Side-chain recognition between a minibinder and a WYL domain-containing protein

The starting design was a helical minibinder of 86 residues, set against a WYL domain-containing protein from an unclassified Streptomyces.

Target sequence: MSPKGWPVFGPFATDTEEIVAGWAKQLPYSDVRQLAHAIDTGEAVTVDYVATSGNRTLRTLSRLVLDPPHLEAWCHLRDAERVFTLSRIHGVMPG

Starting design: MSEKERKLLEEKAKKMIKTLLRILSRDSSPEALKIAARIVKEVEDDPFLLKTFKKVAYEMLEDEGEAKEFLTKAFKVAKEGLGLSQ

Folding the sequences together gives this model.
Amino acid sequence: MSPKGWPVFGPFATDTEEIVAGWAKQLPYSDVRQLAHAIDTGEAVTVDYVATSGNRTLRTLSRLVLDPPHLEAWCHLRDAERVFTLSRIHGVMPG
Amino acid sequence: MSEKERKLLEEKAKKMIKTLLRILSRDSSPEALKIAARIVKEVEDDPFLLKTFKKVAYEMLEDEGEAKEFLTKAFKVAKEGLGLSQ
């Protein structure tokens, strides 16, 4: 039994996966897993991000900090720390 | 204002915005909302900080529409907090 008492065989392997899935319901599980892994390990990740305008861009992000409903990250495109909204992430791929 | 003073003011604004994002984006307690209202009141009382706060909000939040929404919500909570705290 894990420290918080939930079963090993639940739908999510980690607490981070559960949180990401809950706030980024648009993502399939494979993308949730990949984003959660990047958050937990500090590895870079590339996301397909959709602005309120509907415009889509690919963003390579590092130094991820999960703070729902937001994700803080160093954005390589902006060369700056930016705040992203989890519900606007529509694709996840390795950094 | 010096470059050093401007940088310090930007850093202060970033910390305030991160705290406000956490409080205002969640189902926060009345006590947390009072903290948010105090932060925004401090911003409103200092014209240099107010200008910097608005600028930094647009620089930090990746989405411009969400930055506008955040600023609207923040200044609303200060008004409601004053009325609630009577």

Nothing described here was made or tested at the bench; all structures and binding effects were computed.

The binder met the target in two patches. From helix 1 and the following loop, Lys18, Leu21, Arg22, Ser25 and Arg26 faced the target's Asp67, Pro68, Pro69, His70 and Glu72. Binder residues 59 to 66, running from helix 3 through a loop into helix 4, lay along the target strand bearing Arg82 to Thr85 and reached toward Tyr49, Thr52 and several arginines. Each trial changed the best design so far, called the parent.

1. Against the parent, Lys18Ser + Glu59Tyr + Asp63Asn lost heavily on predicted affinity. In helix 1, Lys18 had formed a salt bridge with the target's Glu72, which serine could not replace. The backbone of Glu59, in helix 3, had hydrogen-bonded to target Arg82, and the loop residue Asp63 had engaged target Ala51 and Thr52. The variant had no reliable placement, and the loss could not be divided among the changes.

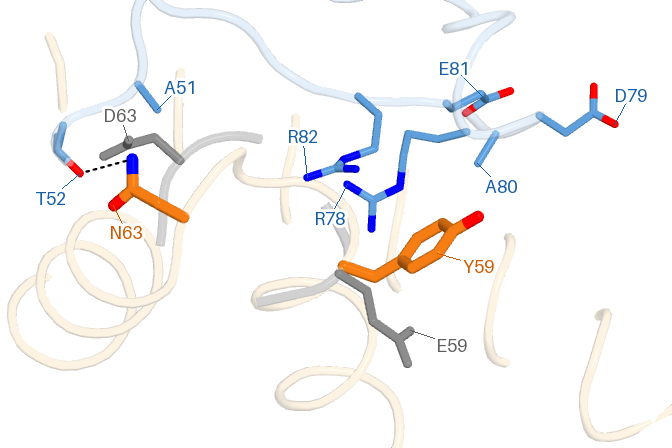
Asp63Asn and Glu59Tyr near the target's Ala51, Thr52 and Arg82, with old side chains gray, new ones orange and target residues blue. Throughout, dashed lines are the polar contacts of just the one model drawn; a bond that most other predictions lack is treated as absent in the text.

2. In the model, Glu62Lys left the binder far worse at binding the target. From the loop, Glu62 had packed against the target's Tyr49, Arg59 and Phe84, formed salt bridges with Arg59, Arg78 and Arg82, and made a backbone-to-backbone hydrogen bond with Val83. No dependable complex emerged with lysine, probably because its positive charge was repelled by the arginines.

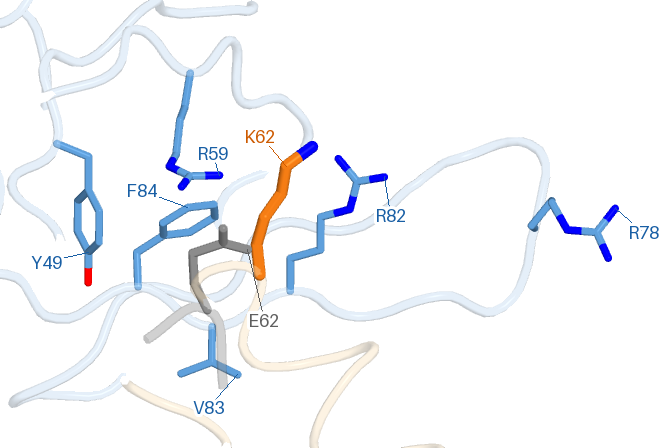
Glu62Lys among the target's Tyr49, Arg59, Arg78, Arg82 and Phe84.

3. When Asp63Tyr was modeled, the complex was greatly destabilized, and the binder's position became uncertain. Asp63 had rested on the target's Ala51 and Thr52, hydrogen-bonding to both the backbone and the side chain of Thr52. A large aromatic residue presumably could not reproduce the close polar fit of a short carboxylate.

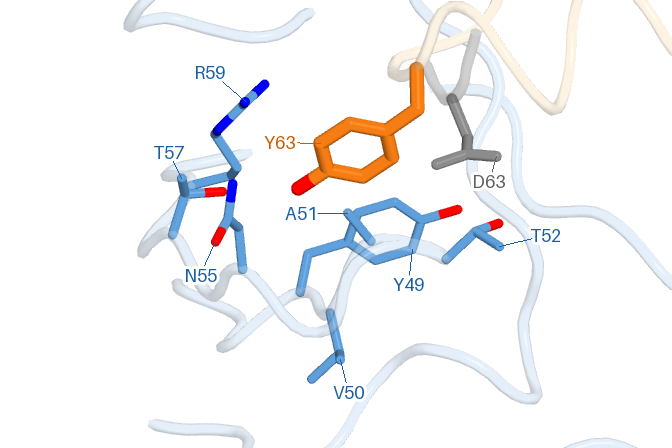
Asp63Tyr beside the target's Tyr49, Ala51 and Thr52.

4. With Glu62Ile introduced, the predicted verdict for binding was a tie, and the parent was kept. Isoleucine gave up the salt bridges but retained the backbone bond to the target's Val83 and packed against Tyr49, Arg59, Arg82 and Phe84. Binder Glu66 also gained a hydrogen bond to target Tyr49. Arginine has a hydrocarbon stem as well as a charged tip, so nonpolar packing may have compensated for the lost charge pairing.

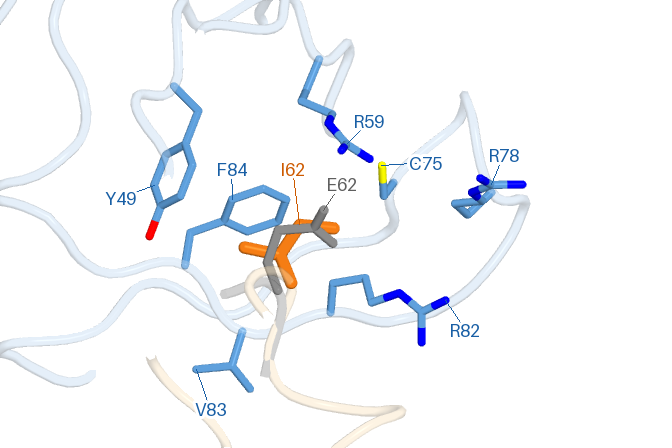
Glu62Ile with the target's Tyr49, Arg59, Arg82, Val83 and Phe84.

5. Applied to the parent, Leu61Ile + Glu62Leu + Glu66Leu strongly disfavored binding in the prediction, yielding no trustworthy arrangement. Leu61, in the loop, had packed on the target's Val83. Glu66, in helix 4, had hydrogen-bonded to target Thr85 and paired with Arg88. Removing both glutamates from an arginine-rich surface may have been too costly, although no single change was isolated.

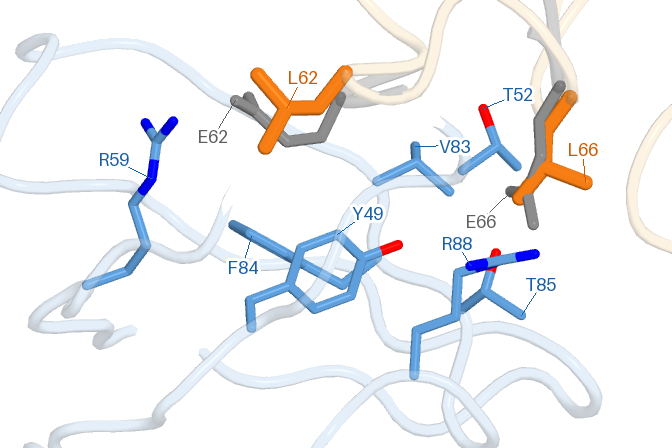
Glu62Leu and Glu66Leu facing the target's Arg59, Phe84, Thr85 and Arg88.

6. The Glu59Gln variant roughly tied with the parent on predicted affinity and was not adopted. This helix 3 position bonded to the target's Arg82 through its backbone, and glutamine did the same. The side-chain charge apparently mattered little.

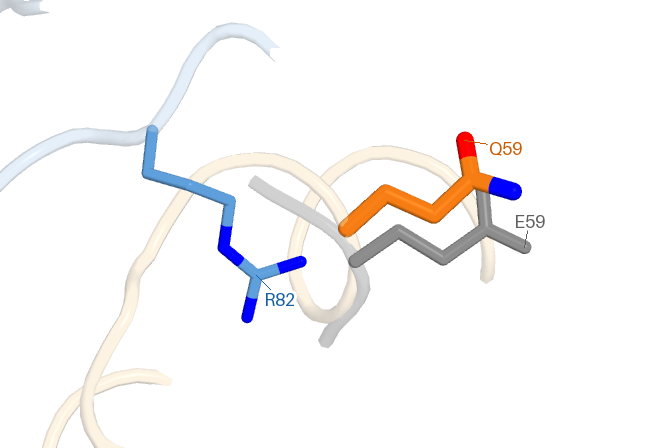
Glu59Gln next to the target's Arg82.

7. In this model, Asp63Asn alone made the binder much worse at binding, with no well-defined position on the target. Asparagine nearly matches aspartate in size, but it is neutral and replaces an accepting oxygen with a hydrogen-bond donor. The contact with target Thr52 therefore seemed to depend on the carboxylate as well as on shape. This change could by itself have accounted for the loss in trial 1.

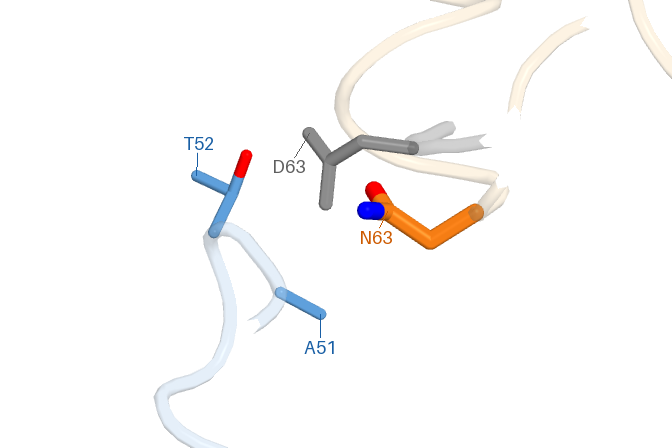
Asp63Asn beside the target's Ala51 and Thr52.

8. When Tyr58Asp + Asp63Ala + Gly65Asn was modeled, the complex was severely destabilized and could not be placed with confidence. Tyr58, in helix 3, had only grazed the target's Arg82, as had Gly65, in helix 4, with Thr52. Alanine could not make the side-chain hydrogen bonds of Asp63, making it the likeliest cause, though the other changes may have contributed.

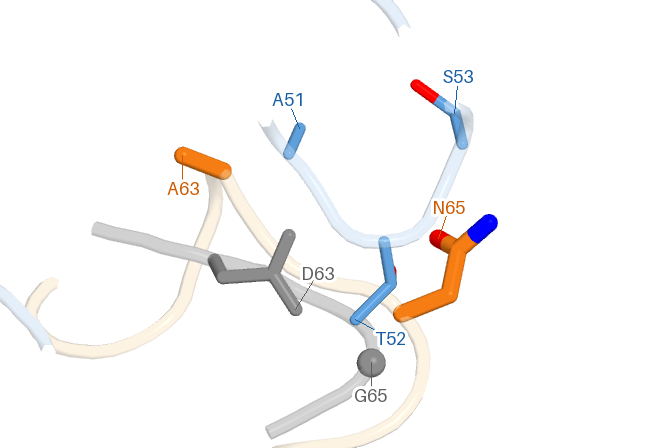
Asp63Ala and Gly65Asn near the target's Ala51, Thr52 and Ser53, with the variant laid onto the earlier design's pose.

9. For Leu61His + Asp63Ser + Glu66Asp, the computed verdict for binding was major impairment. Histidine put a polar ring where leucine had packed on the target's Val83, serine removed the carboxylate facing Thr52, and aspartate shortened the reach toward Thr85 and Arg88. Any of these might have mattered, and no credible complex was available to distinguish them.

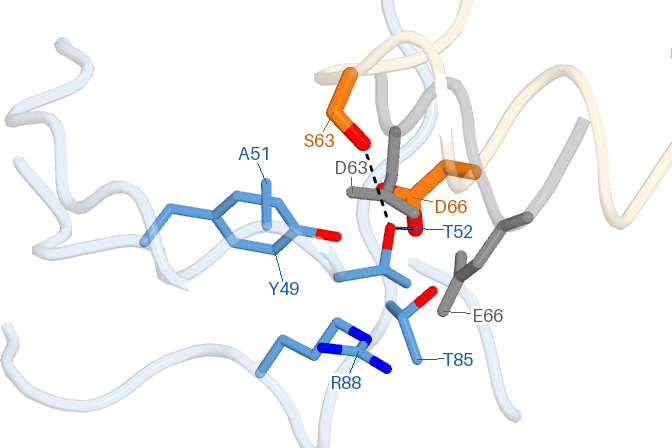
Glu66Asp and Asp63Ser with the target's Ala51, Thr52, Thr85 and Arg88.

10. Applied to the parent, Met60Leu strongly favored predicted binding, and the variant became the new parent. Like methionine, leucine at this helix 3 position packed on the target's Val83 and shared a backbone hydrogen bond with it. It also packed against target Glu81, which gained a salt bridge from binder Lys14. The branched, less flexible side chain may have seated the binder more snugly against the strand.

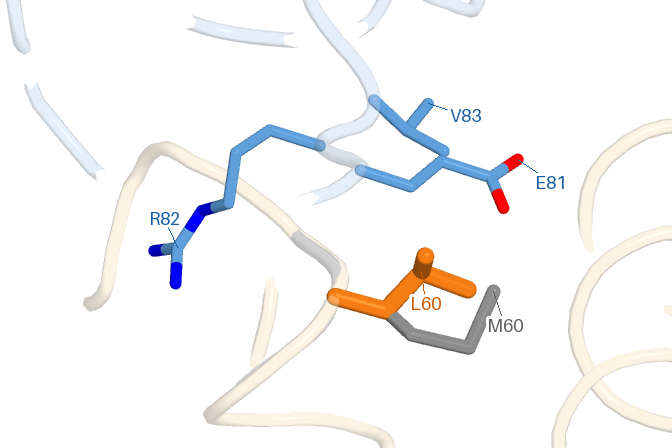
Met60Leu against the target's Glu81, Arg82 and Val83.

11. Against the parent, Arg22Glu lost by a wide margin on predicted affinity. Arg22, in helix 1, had formed a salt bridge with the target's Asp67. Glutamate instead placed a negative charge close to that aspartate, presumably turning attraction into repulsion.

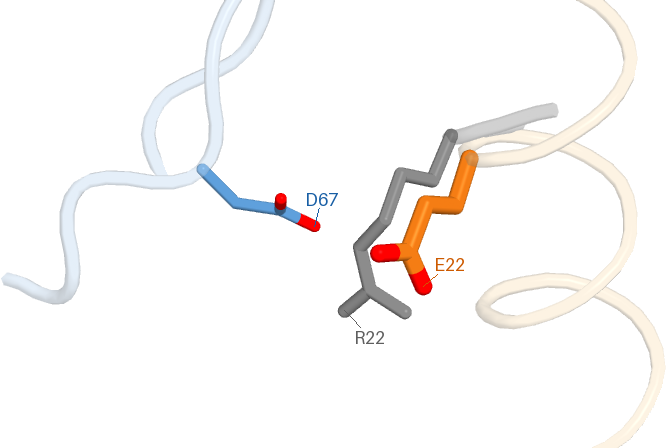
Arg22Glu opposite the target's Asp67.

12. In the model, Lys18Tyr + Arg26Gln + Asp63Lys left the binder far worse at binding, without a reliable pose. Lys18 had by then been pairing with both Glu72 and Glu81 of the target. Arg26, in the loop after helix 1, had paired with target Asp67 and bonded to the backbone of Pro68. The changes removed both positive charges and reversed the charge at 63, disturbing both patches and leaving their separate costs unknown.

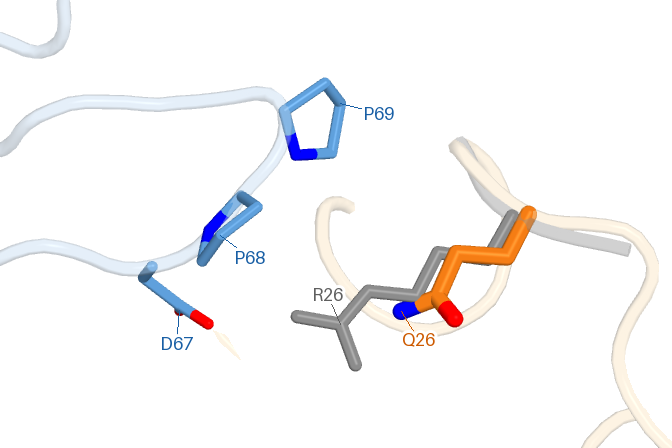
Arg26Gln near the target's Asp67, Pro68 and Pro69, with the variant laid onto the earlier design's pose.

13. When Arg26Lys + Tyr58Met + Glu62Leu was modeled, the complex was greatly destabilized. Lys26 lost the salt bridge to the target's Asp67 and only brushed Pro68, while Met58 made no lasting contact. Leu62 packed on target Arg59, Arg82 and Phe84 without salt bridges and, unlike isoleucine earlier, lost the Tyr49 packing and the Val83 backbone bond. Binder Leu61 also lost a backbone bond to target Arg82, although Glu66 gained a hydrogen bond to Tyr49. The loop seemed to have loosened from the strand, but leucine could not be blamed alone.

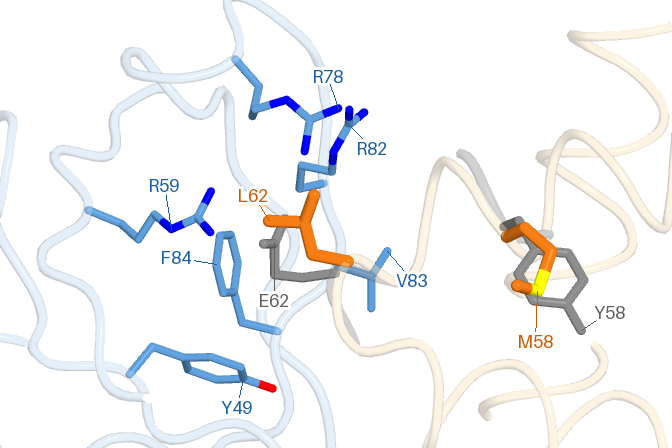
Glu62Leu and Tyr58Met with the target's Tyr49, Arg59, Arg82, Val83 and Phe84.

14. With Lys14Ile introduced, the predicted verdict for binding was impairment. From helix 1, lysine had formed a salt bridge with the target's Glu81, whereas the shorter, nonpolar isoleucine made no steady contact. The loss of a positive charge near that glutamate was a plausible cause.

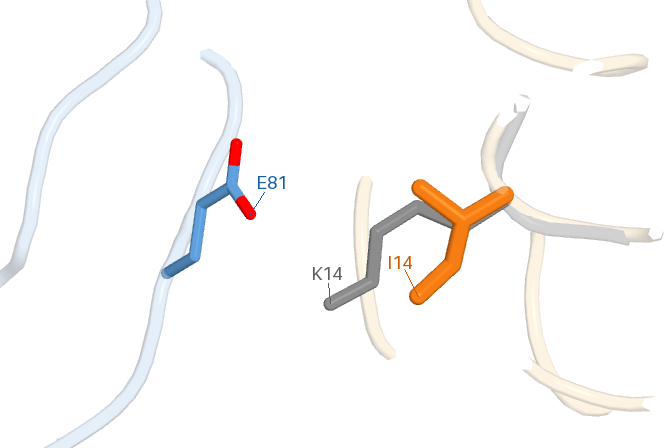
Lys14Ile near the target's Glu81.

15. Applied to the parent, Leu21His favored binding in the prediction and was carried forward. Leucine, in helix 1, had simply packed on the target's His70. Histidine kept that packing and added a hydrogen bond, which probably suited a partner that is both aromatic and polar. Binder Arg26 meanwhile exchanged its salt bridge with target Asp67 for packing on Pro69.

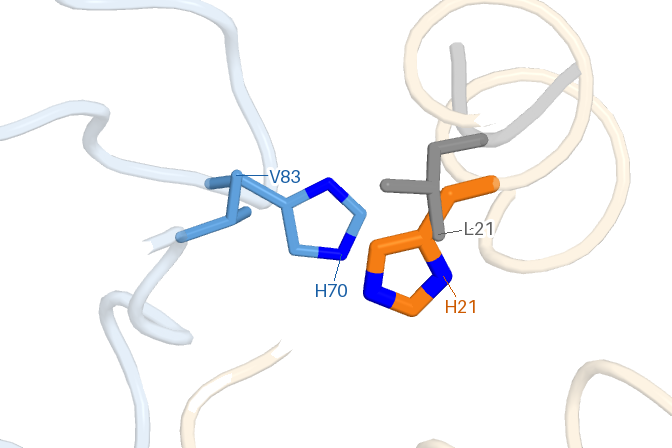
Leu21His with the target's His70 and Val83.

16. The Leu8Ile + Leu61Ile + Glu80Asp variant won on predicted affinity and replaced the parent. Positions 8, in helix 1, and 80, in helix 4, had no steady target contact before or after. Where Leu61 had packed on the target's Val83, Ile61 made a backbone hydrogen bond to Arg82, and binder Tyr58 gained one too. Better alignment with the strand may explain the gain, but the credit belonged to the three changes together.

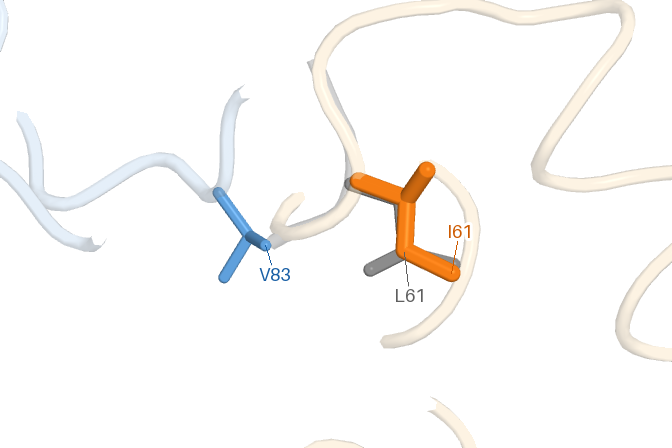
Leu61Ile beside the target's Val83.

17. In this model, Lys14Arg left the binder about as good at binding as the parent, which was retained. Arginine lost the salt bridge with the target's Glu81 and made only glancing contact. Taken with the isoleucine result, this suggested that a nearby positive charge mattered more than a well-formed ion pair.

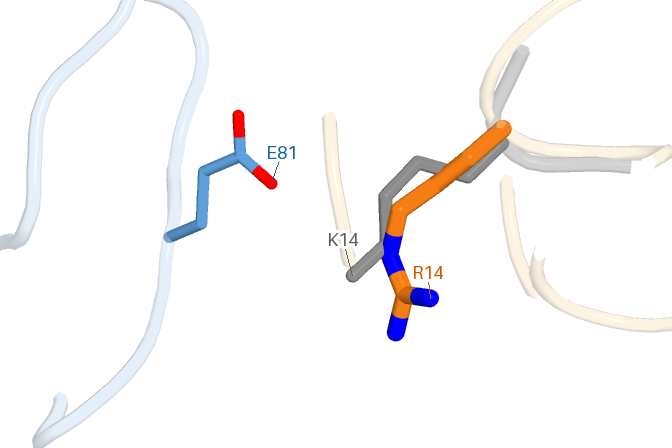
Lys14Arg near the target's Glu81.

18. When Thr19Ala was modeled, the complex was essentially unaffected in stability, and the change was not kept. Neither side chain at this helix 1 position made steady contact with the target. Binder Arg26 gained a hydrogen bond to the backbone of target Pro68, without evident benefit.

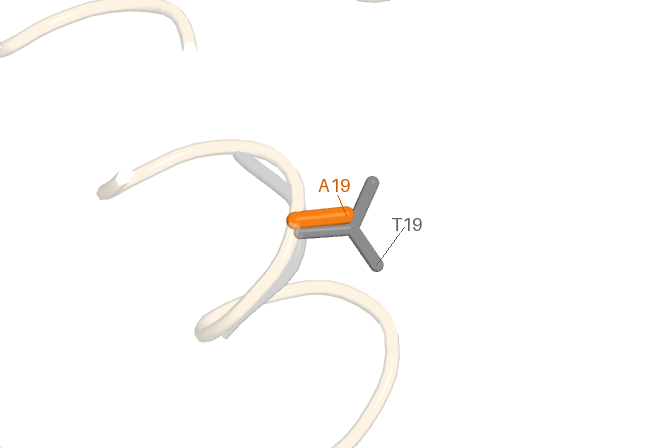
Thr19Ala, with no target residue close enough to be drawn.

19. When Asp63Asn was introduced into the current parent, the computed verdict for binding was severe impairment, so the parent stood. Asparagine abandoned the target's Ala51 and Thr52, instead hydrogen-bonding to Tyr49 and packing on Arg88. Binder Tyr58 lost its backbone bond to target Arg82, while Arg26 gained one to the backbone of Pro68. The new contacts apparently could not replace the carboxylate's hold on Thr52.

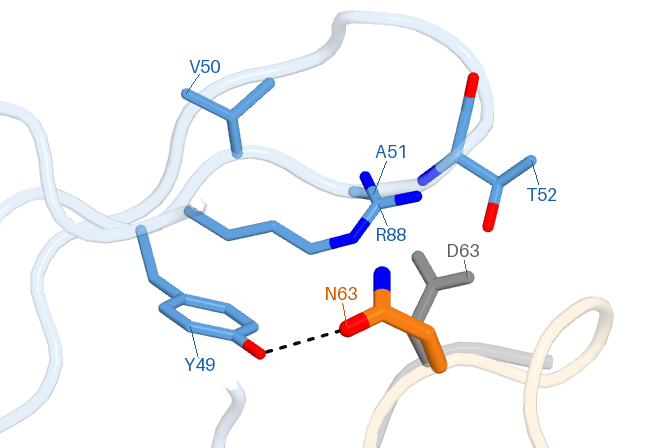
Asp63Asn among the target's Tyr49, Ala51, Thr52 and Arg88.

The best design came from trial 16 and carried Leu8Ile + Leu21His + Met60Leu + Leu61Ile + Glu80Asp. Its predicted binding was far better than that of the starting design, and its interface was modeled with confidence.

Final design: MSEKERKILEEKAKKMIKTLHRILSRDSSPEALKIAARIVKEVEDDPFLLKTFKKVAYELIEDEGEAKEFLTKAFKVAKDGLGLSQ

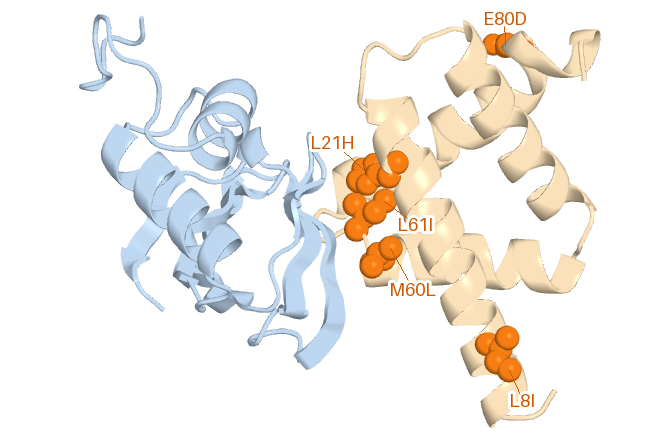
The whole final complex, with the target pale blue, the binder pale orange and the side chains that differ from the start shown as orange spheres.

Along the target's strand, the predictions favored backbone hydrogen bonds from binder residues 58 to 62 to Arg82 and Val83, with leucine at 60 packing on Glu81 and Val83. Ile61 fitted this arrangement, though it was never tried alone. Position 62 accepted glutamate or isoleucine among the target's arginines and aromatic rings. Position 63 called for aspartate against target Thr52, since every variant lacking it fared far worse. Glu66 faced target Thr85 and Arg88, but was changed only in combinations.

On helix 1, the predictions favored arginine at 22 opposite the target's Asp67, lysine or arginine at 14 near Glu81, and histidine at 21 against His70. Lys18 paired with target Glu72 and Glu81, and Arg26 ended up packing on Trp23 and Pro69, although neither was varied alone. The changes to avoid were charge reversal at 22 or 62, a nonpolar residue in place of the positive charge at 14, and replacement of Asp63, even by asparagine.